The target is an ATPase from the TACK group.

Target sequence: MVVKVVKRNGSVEEFAREKLVTSILKTGSDLCTARELAEEVERHFAGRDEVKSEEIRSKVLELLKEKDVRLYENWIVYDRAVKKRL

Starting nanobody, numbered sequentially along the chain: QVQLVESGGGSVQAGGSLRLSCVASGDISDLDLLGWFRQAPGKEREGVAALDTFFDDIYYADSVKGRFTVSLDNAKNTVYLQMNSLKPEDTALYYCAADEYPGPGGLRESEYKYWGQGTQVTVSA

Here is the predicted structure of the unmutated complex.
Amino acid sequence: MVVKVVKRNGSVEEFAREKLVTSILKTGSDLCTARELAEEVERHFAGRDEVKSEEIRSKVLELLKEKDVRLYENWIVYDRAVKKRL
Amino acid sequence: QVQLVESGGGSVQAGGSLRLSCVASGDISDLDLLGWFRQAPGKEREGVAALDTFFDDIYYADSVKGRFTVSLDNAKNTVYLQMNSLKPEDTALYYCAADEYPGPGGLRESEYKYWGQGTQVTVSA
Repeated sequence: MVVKVVKRNGSVEEFAREKLVTSILKTGSDLCTARELAEEVERHFAGRDEVKSEEIRSKVLELLKEKDVRLYENWIVYDRAVKKRL
Repeated sequence: QVQLVESGGGSVQAGGSLRLSCVASGDISDLDLLGWFRQAPGKEREGVAALDTFFDDIYYADSVKGRFTVSLDNAKNTVYLQMNSLKPEDTALYYCAADEYPGPGGLRESEYKYWGQGTQVTVSA
């Protein structure tokens, strides 16, 4: 069963683990860590038909903070220019 | 393979407006990060505005917040940059950029794989 990601404008796309792996790598994570965290996010939502993109972001940030607070902080710093999240 | 072509640049007096367009073609179905960058003479290229279509994030540099608006028309595969209240310091070569992968850092040029050739914007006092 493929989890669907529902965006703010109502549009829907398929959940792609590769997008999470790459997003986590952008924080400076090694590949093994990025894969482990992306898999945990996927497992967390596995029973859902649809998940909002903000729920995915929140879960990724939660796991980053638990795994390595420096990676979490890098995400926050790189995101400081975000104008609209919701 | 992705190609990006910018248009809409030109000369305008301070206080004026321009709308830049960037048409994407090729294997574009997986582009999640779309952005605008600019480079003034003698300066480093800097991020201006960007869209992350997976996480639904919109980025603006502090220097353009409230004046510039980035948007996407999926039907035309076109990214726009509406530039209002233009200032001489906005004078630069403006580049469209895109990447397949979403995530943090939408204004960081190192996150972008595909680049256009740029369109010149000149704002006179």

Every structure and every effect on binding here comes from computation rather than experiment.

We begin with p.Ile58Asp in the binder's CDR2, which our model suggests leaves recognition of the target about the same. Ile58 rests against target Lys84, and their backbones share a hydrogen bond. Aspartate gives that up for a salt bridge to target Arg8, and the trade seems to be even. The starting design remains our baseline, the best design so far, on which each new mutant is built.

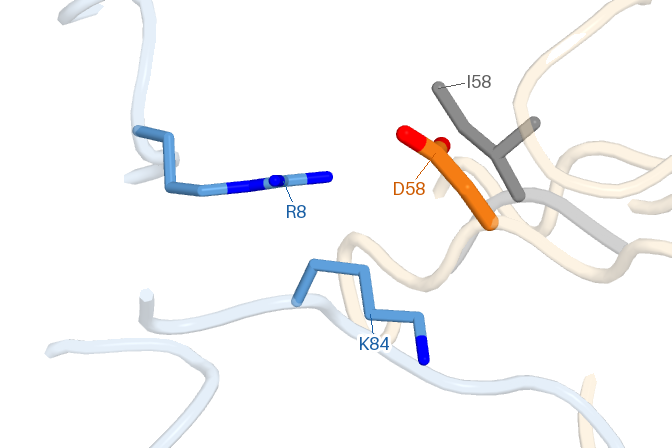
The p.Ile58Asp site, with the old side chain in gray, the new one in orange, and target Arg8 and Lys84 in blue. Only one of the repeated predictions is pictured each time, with dashes for its possible hydrogen bonds; the text follows the consensus of the predictions, so the two can differ.

Against the baseline, p.Thr53Tyr, also in CDR2, likely loses on binding. Tyrosine keeps the backbone hydrogen bond to target Lys7 and adds a hydrogen bond to target Ser11, while binder Asp57 gains a salt bridge to target Lys83. These contacts do not explain the loss, and we keep threonine.

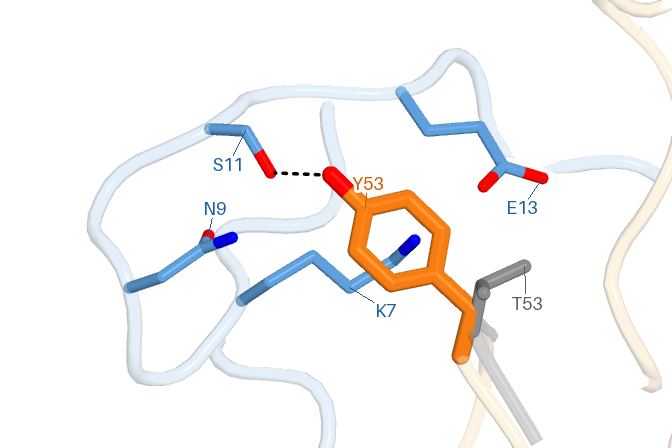
The p.Thr53Tyr site with target Lys7, Asn9, Ser11 and Glu13.

For p.Asp56Glu in CDR2, the direction of predicted binding is upward. Either acid lies against target Lys7 and Arg8, a welcoming place for negative charge, and hydrogen bonds to the target's Ser53 and Arg8 backbone. Elsewhere, binder Asp57 pairs with target Lys83 and binder Leu107 meets target Val82, though binder Tyr59 stops leaning on target Asp79. The extra methylene may let the loop settle better while holding the same partners. This mutant becomes the baseline.

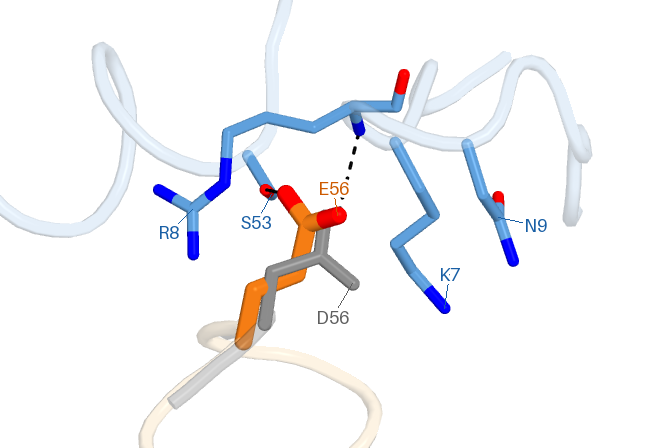
The p.Asp56Glu site with target Lys7, Arg8, Asn9 and Ser53.

Over in CDR3, p.Tyr101Asp appears detrimental to predicted binding. Aspartate, like tyrosine, touches target Thr22 and makes a backbone hydrogen bond to target Lys26. The cost may lie farther away: despite some new packing in CDR2, binder Phe54 loses touch with target Val5 and Glu13, and binder Asp57 loses its salt bridge to target Lys83. The baseline stands.

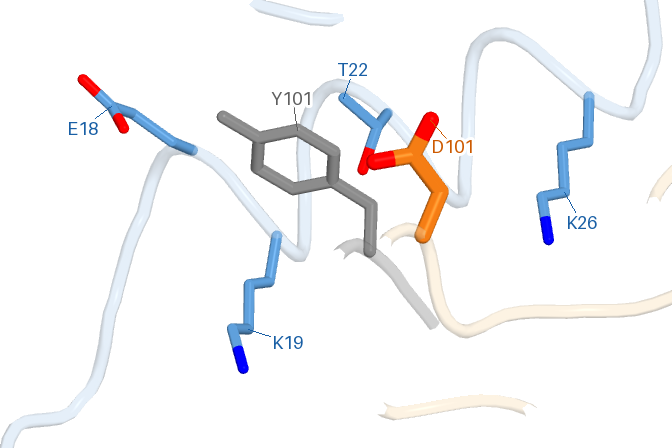
The p.Tyr101Asp site with target Glu18, Lys19, Thr22 and Lys26.

Next under evaluation is p.Pro102Ile in CDR3, and the result is predicted to be a far looser binder than the baseline. Proline sits against target Lys19, with backbone hydrogen bonds to target Ser23 and Lys26. Isoleucine drops the bond to Lys26, and binder Asp32 and Phe54 no longer press against Lys19. A bulkier, branched side chain may push its neighbors out of place.

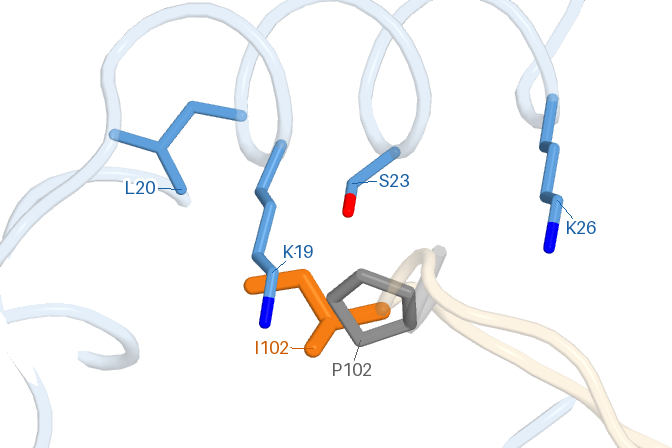
The p.Pro102Ile site with target Lys19, Leu20, Ser23 and Lys26.

At the same position, p.Pro102Arg: a much worse binder, by prediction. The model finds no reliable placement for this mutant, so we have no new contacts to read. A long, positive side chain plausibly suffers both crowding and repulsion near target Lys19 and Lys26. We carry neither replacement forward.

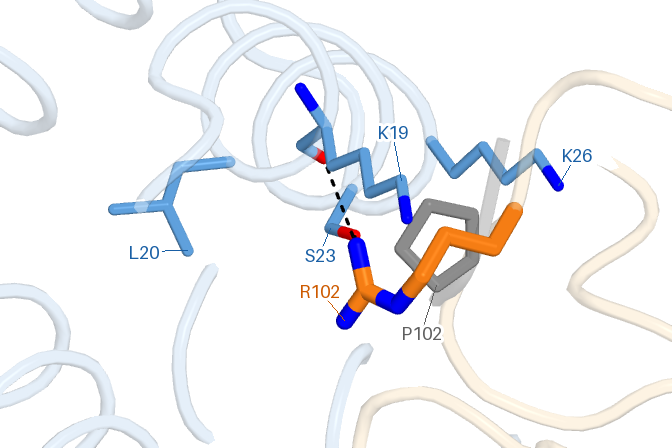
The p.Pro102Arg site with target Lys19, Leu20, Ser23 and Lys26.

Our model suggests that p.Asp57Ile in CDR2, together with p.Tyr101Asp, enhances recognition of the target. Binder Asp57 has salt bridges to target Arg57 and Lys83, but it also sits near the like charge of target Asp79. Isoleucine simply rests against that arginine, while binder Asp101 keeps the tyrosine's contacts. Since p.Tyr101Asp alone loses against this same baseline, the gain points to Ile57, at least in this pairing. Perhaps relief from repulsion outweighs the lost salt bridges. Both mutations enter the baseline.

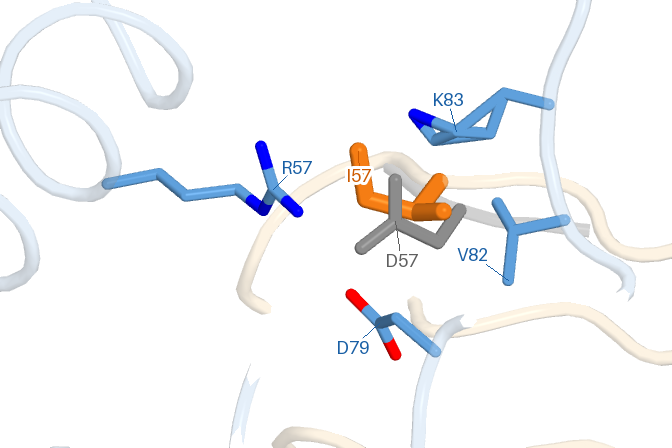
The p.Asp57Ile site with target Arg57, Asp79, Val82 and Lys83.

Against this baseline, the combination of p.Phe54Ile in CDR2 and p.Gly103Asp in CDR3 likely loses heavily on binding. Phe54 lies against target Phe15, Lys19 and Leu20, and Gly103 just grazes target Ser23, Lys26 and Trp75. The mutant yields no trustworthy complex. Removing the aromatic ring could be responsible, as could adding a charged side chain where there was none, and we cannot separate the two.

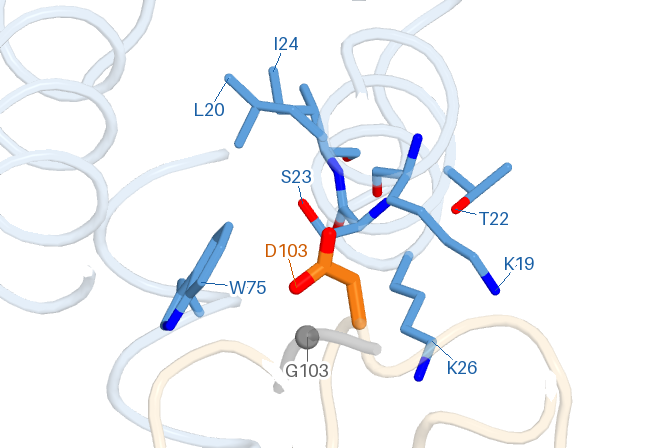
The p.Gly103Asp site, with the mutant laid onto the baseline's pose, among target residues including Ser23, Lys26 and Trp75.

With p.Phe55Glu in CDR2, expected binding heads sharply downward. The phenylalanine nestles among target Leu20, Ser23, Arg57 and Trp75, and with glutamate there the model cannot place the binder with confidence. The leucine and tryptophan offer nonpolar surface, which would presumably do little to repay a carboxylate for shedding its water. Phe55 stays.

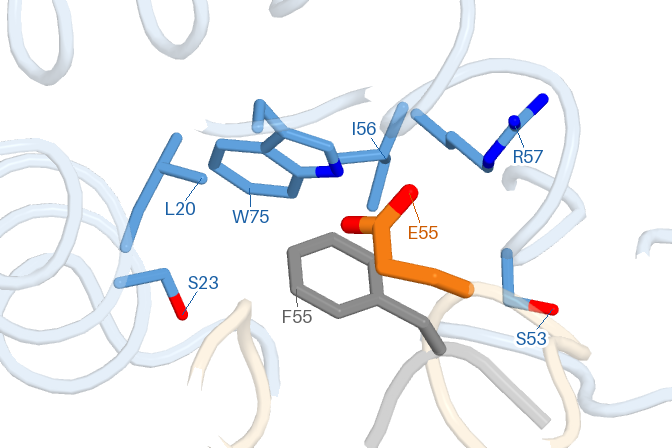
The p.Phe55Glu site with target residues including Leu20, Ser23, Arg57 and Trp75.

The reversion p.Glu56Asp appears harmful to modelled binding. Aspartate still reaches target Lys7, Arg8 and Ser53, but the binder shifts. Its Phe54 loses a backbone hydrogen bond to target Ser53, while CDR3 picks up contacts with target Tyr78 and Asp79. Having seen this exchange in both directions, we can infer that side-chain length matters here, and we keep glutamate.

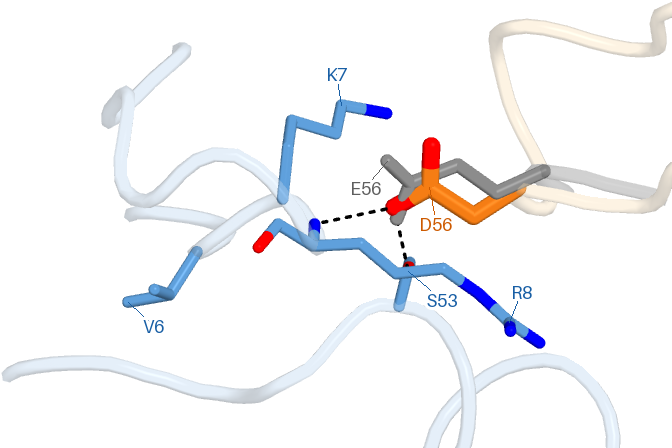
The p.Glu56Asp site with target Val6, Lys7, Arg8 and Ser53.

Now we evaluate p.Ile58Lys with p.Pro104Phe, and the computed result is a much looser binder than the baseline. Ile58 only brushes target Val82 and Lys83 in this baseline, and lysine finds no lasting partner. In CDR3, Pro104 lies against target Lys26, Trp75 and Tyr78, whereas phenylalanine reaches target Ser23, Ile24, Arg57, Val60 and Trp75. The binder moves, and its Phe55 loses target Ser23 and Trp75. The new ring may compete for Phe55's place, though neither mutation is tested alone. We keep neither.

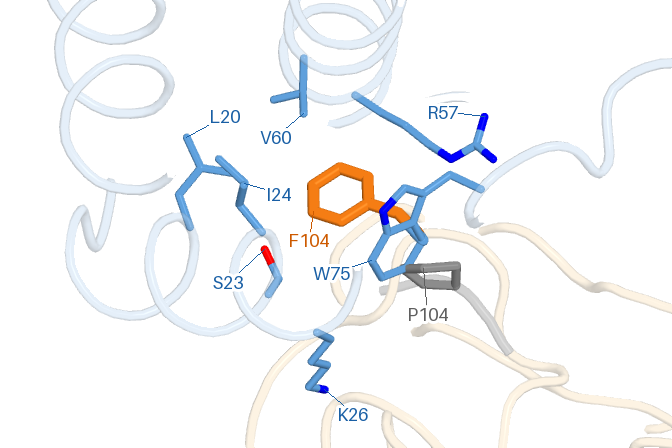
The p.Pro104Phe site with target residues including Ser23, Ile24, Arg57, Val60 and Trp75.

Then p.Pro102Gly: a better binder, the model predicts. Glycine gives up proline's packing against target Lys19, but its backbone hydrogen bonds to target Ser23 as well as Lys26. Binder Asp30 and Glu100 lose backbone bonds to Lys19, while binder Tyr59 settles against target Ala81 and Lys83, and framework Tyr60 pairs backbones with target Val82. Alongside isoleucine and arginine, this suggests a position where a close backbone approach matters and bulk interferes. Gly102 joins the baseline.

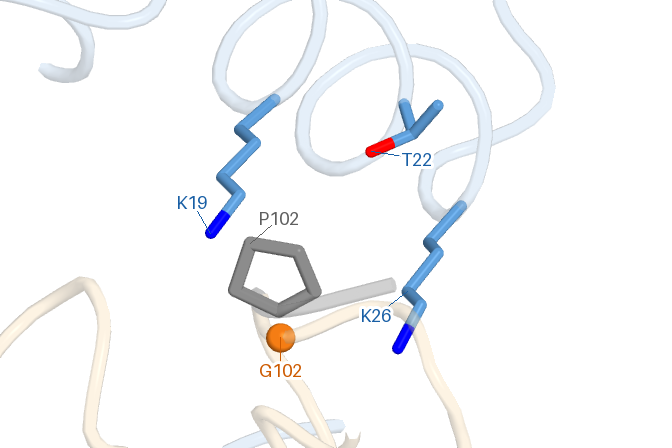
The p.Pro102Gly site with target Lys19, Thr22 and Lys26.

Our model suggests that p.Leu51Phe with p.Phe55Ala, both in CDR2, severely hinders recognition of the target. Leu51 has only a glancing contact with target Leu86, whereas Phe55 fills the site around target Leu20 and Trp75. No dependable arrangement emerges for the mutant. Losing the Phe55 ring is a plausible cause, given the glutamate result, but added bulk at binder position 51 may contribute. The baseline is unchanged.

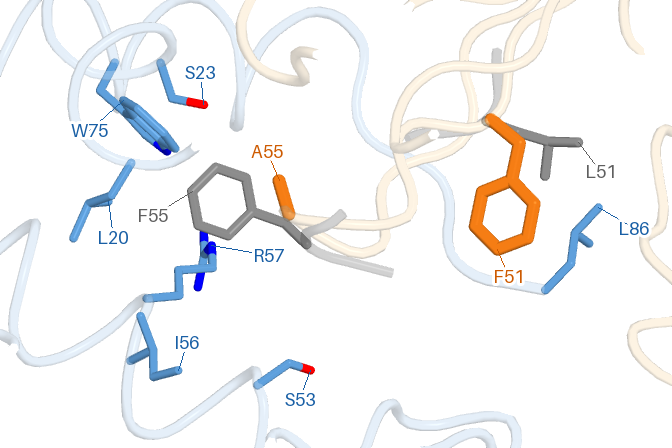
The p.Phe55Ala and p.Leu51Phe sites with target residues including Leu20, Arg57, Trp75 and Leu86.

Compared with the baseline, p.Pro104Thr likely loses on binding by a wide margin. Here proline fits against target Ser23, Lys26, Trp75 and Asp79, and the threonine mutant has no convincing bound position. Proline's compact ring probably supplies both a nonpolar surface and a restraint on the shape of CDR3, so it stays.

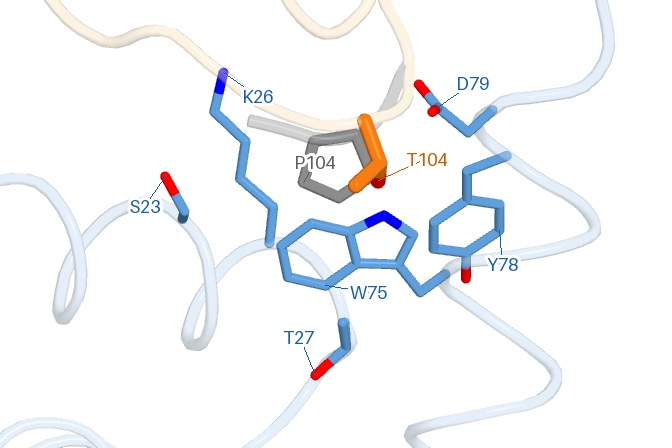
The p.Pro104Thr site, with the mutant laid onto the baseline's pose, among target residues including Ser23, Lys26, Trp75 and Asp79.

For p.Glu56Asp combined with p.Arg108Glu in CDR3, the direction of predicted binding is steeply downward. By now Glu56 also touches target Leu86 and hydrogen bonds with it backbone to backbone, and aspartate does neither. Arg108 leans on target Tyr78, while glutamate there holds no stable contact. The binder shifts, and its Ile58 loses the backbone pairing with target Lys84. Asp56 has been unfavorable before, but we cannot apportion this loss. Both mutations are dropped.

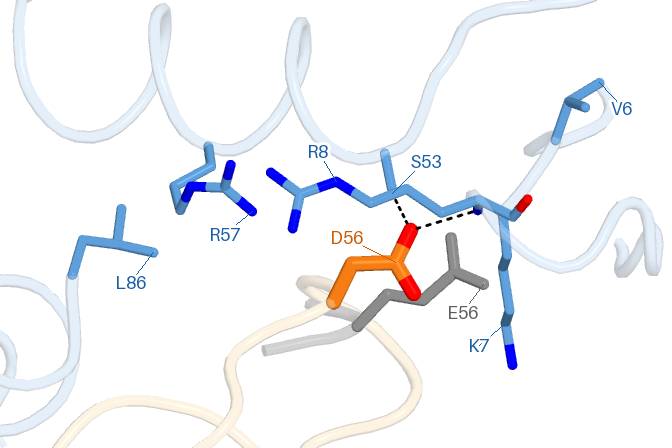
The p.Glu56Asp site with target residues including Lys7, Arg8, Ser53 and Leu86.

In CDR1, p.Asp32Glu appears strongly detrimental to computed binding. Both acids touch target Lys19 and form a salt bridge with it, so the local contacts do not explain the drop. Farther off, packing is lost between binder Glu56 and target Ser53, binder Tyr59 and target Lys83, and binder Pro104 and target Asp79. The longer side chain may nudge the interface out of alignment. We keep aspartate.

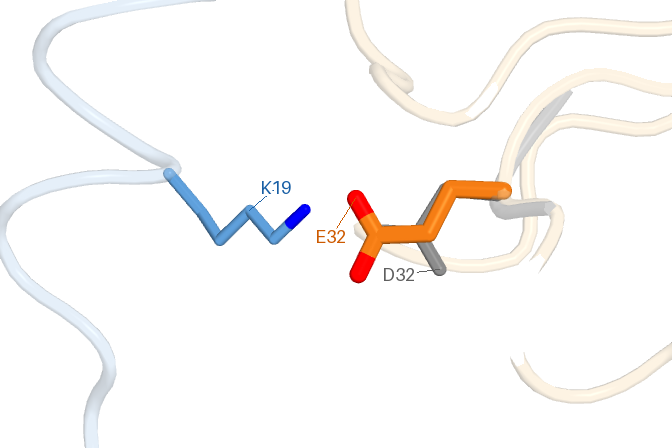
The p.Asp32Glu site with target Lys19.

We turn to p.Ile57Trp with p.Leu107Tyr, and this mutant is expected to bind far more loosely than the baseline. Binder Ile57 rests on target Arg57 and Lys83, and Leu107 in CDR3 rests on target Ala81. With both enlarged, the model cannot settle on a complex. Either aromatic ring may be too big for its place, and neither is carried forward.

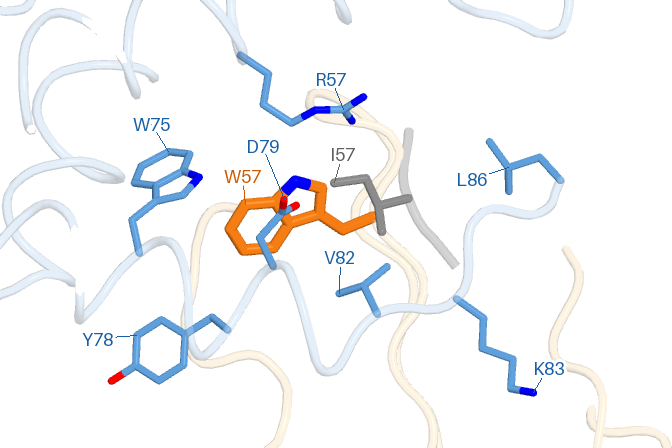
The p.Ile57Trp site with target residues including Arg57, Trp75, Asp79 and Lys83.

The best design overall therefore carries p.Asp56Glu, p.Asp57Ile, p.Tyr101Asp and p.Pro102Gly. It is predicted to bind far better than the starting nanobody, and its interface is modelled with confidence.

Final sequence: QVQLVESGGGSVQAGGSLRLSCVASGDISDLDLLGWFRQAPGKEREGVAALDTFFEIIYYADSVKGRFTVSLDNAKNTVYLQMNSLKPEDTALYYCAADEDGGPGGLRESEYKYWGQGTQVTVSA

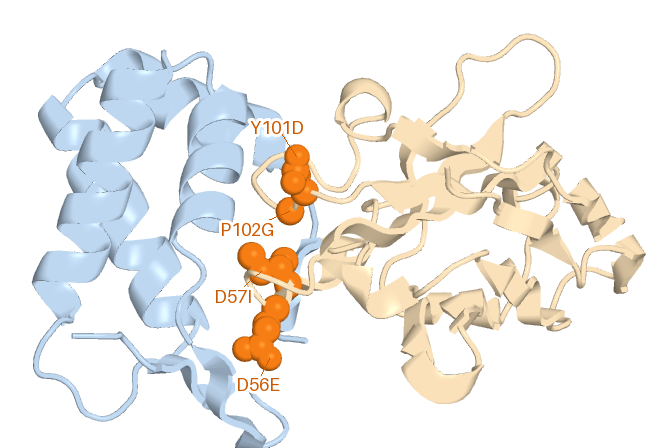
The whole final complex, with the target in pale blue, the binder in pale orange, and the side chains that differ from the start as orange spheres.

So what does this target want from a binder? In CDR2, the predictions favor an aromatic ring at position 55, against target Leu20 and Trp75, with Phe54 beside it on target Lys19 and Leu20. They favor glutamate over aspartate at binder position 56, near target Lys7 and Arg8, and a medium-sized nonpolar residue at 57, where an acid would sit close to target Asp79. Binder residues 56, 58 and 60 pair their backbones with target Leu86, Lys84 and Val82, while binder Tyr59 hydrogen bonds to target Asp79.

In CDR3, the predictions favor glycine at 102, whose backbone reaches target Ser23 and Lys26, and proline at 104 against target Trp75. Binder Leu107 and Arg108 cover target Ala81 and Tyr78, although, like Phe54, they are only changed in double mutants. Binder Asp32 and Glu111 supply acids for target Lys19 and Lys26, while Asp101 comes along with no evidence of a benefit of its own.

The predictions argue against a charge in place of the ring at binder position 55, bulk at 102, and replacing the proline at 104. They also warn against treating the two acids as interchangeable: this target is predicted to prefer the longer one at binder position 56 and the shorter one at 32.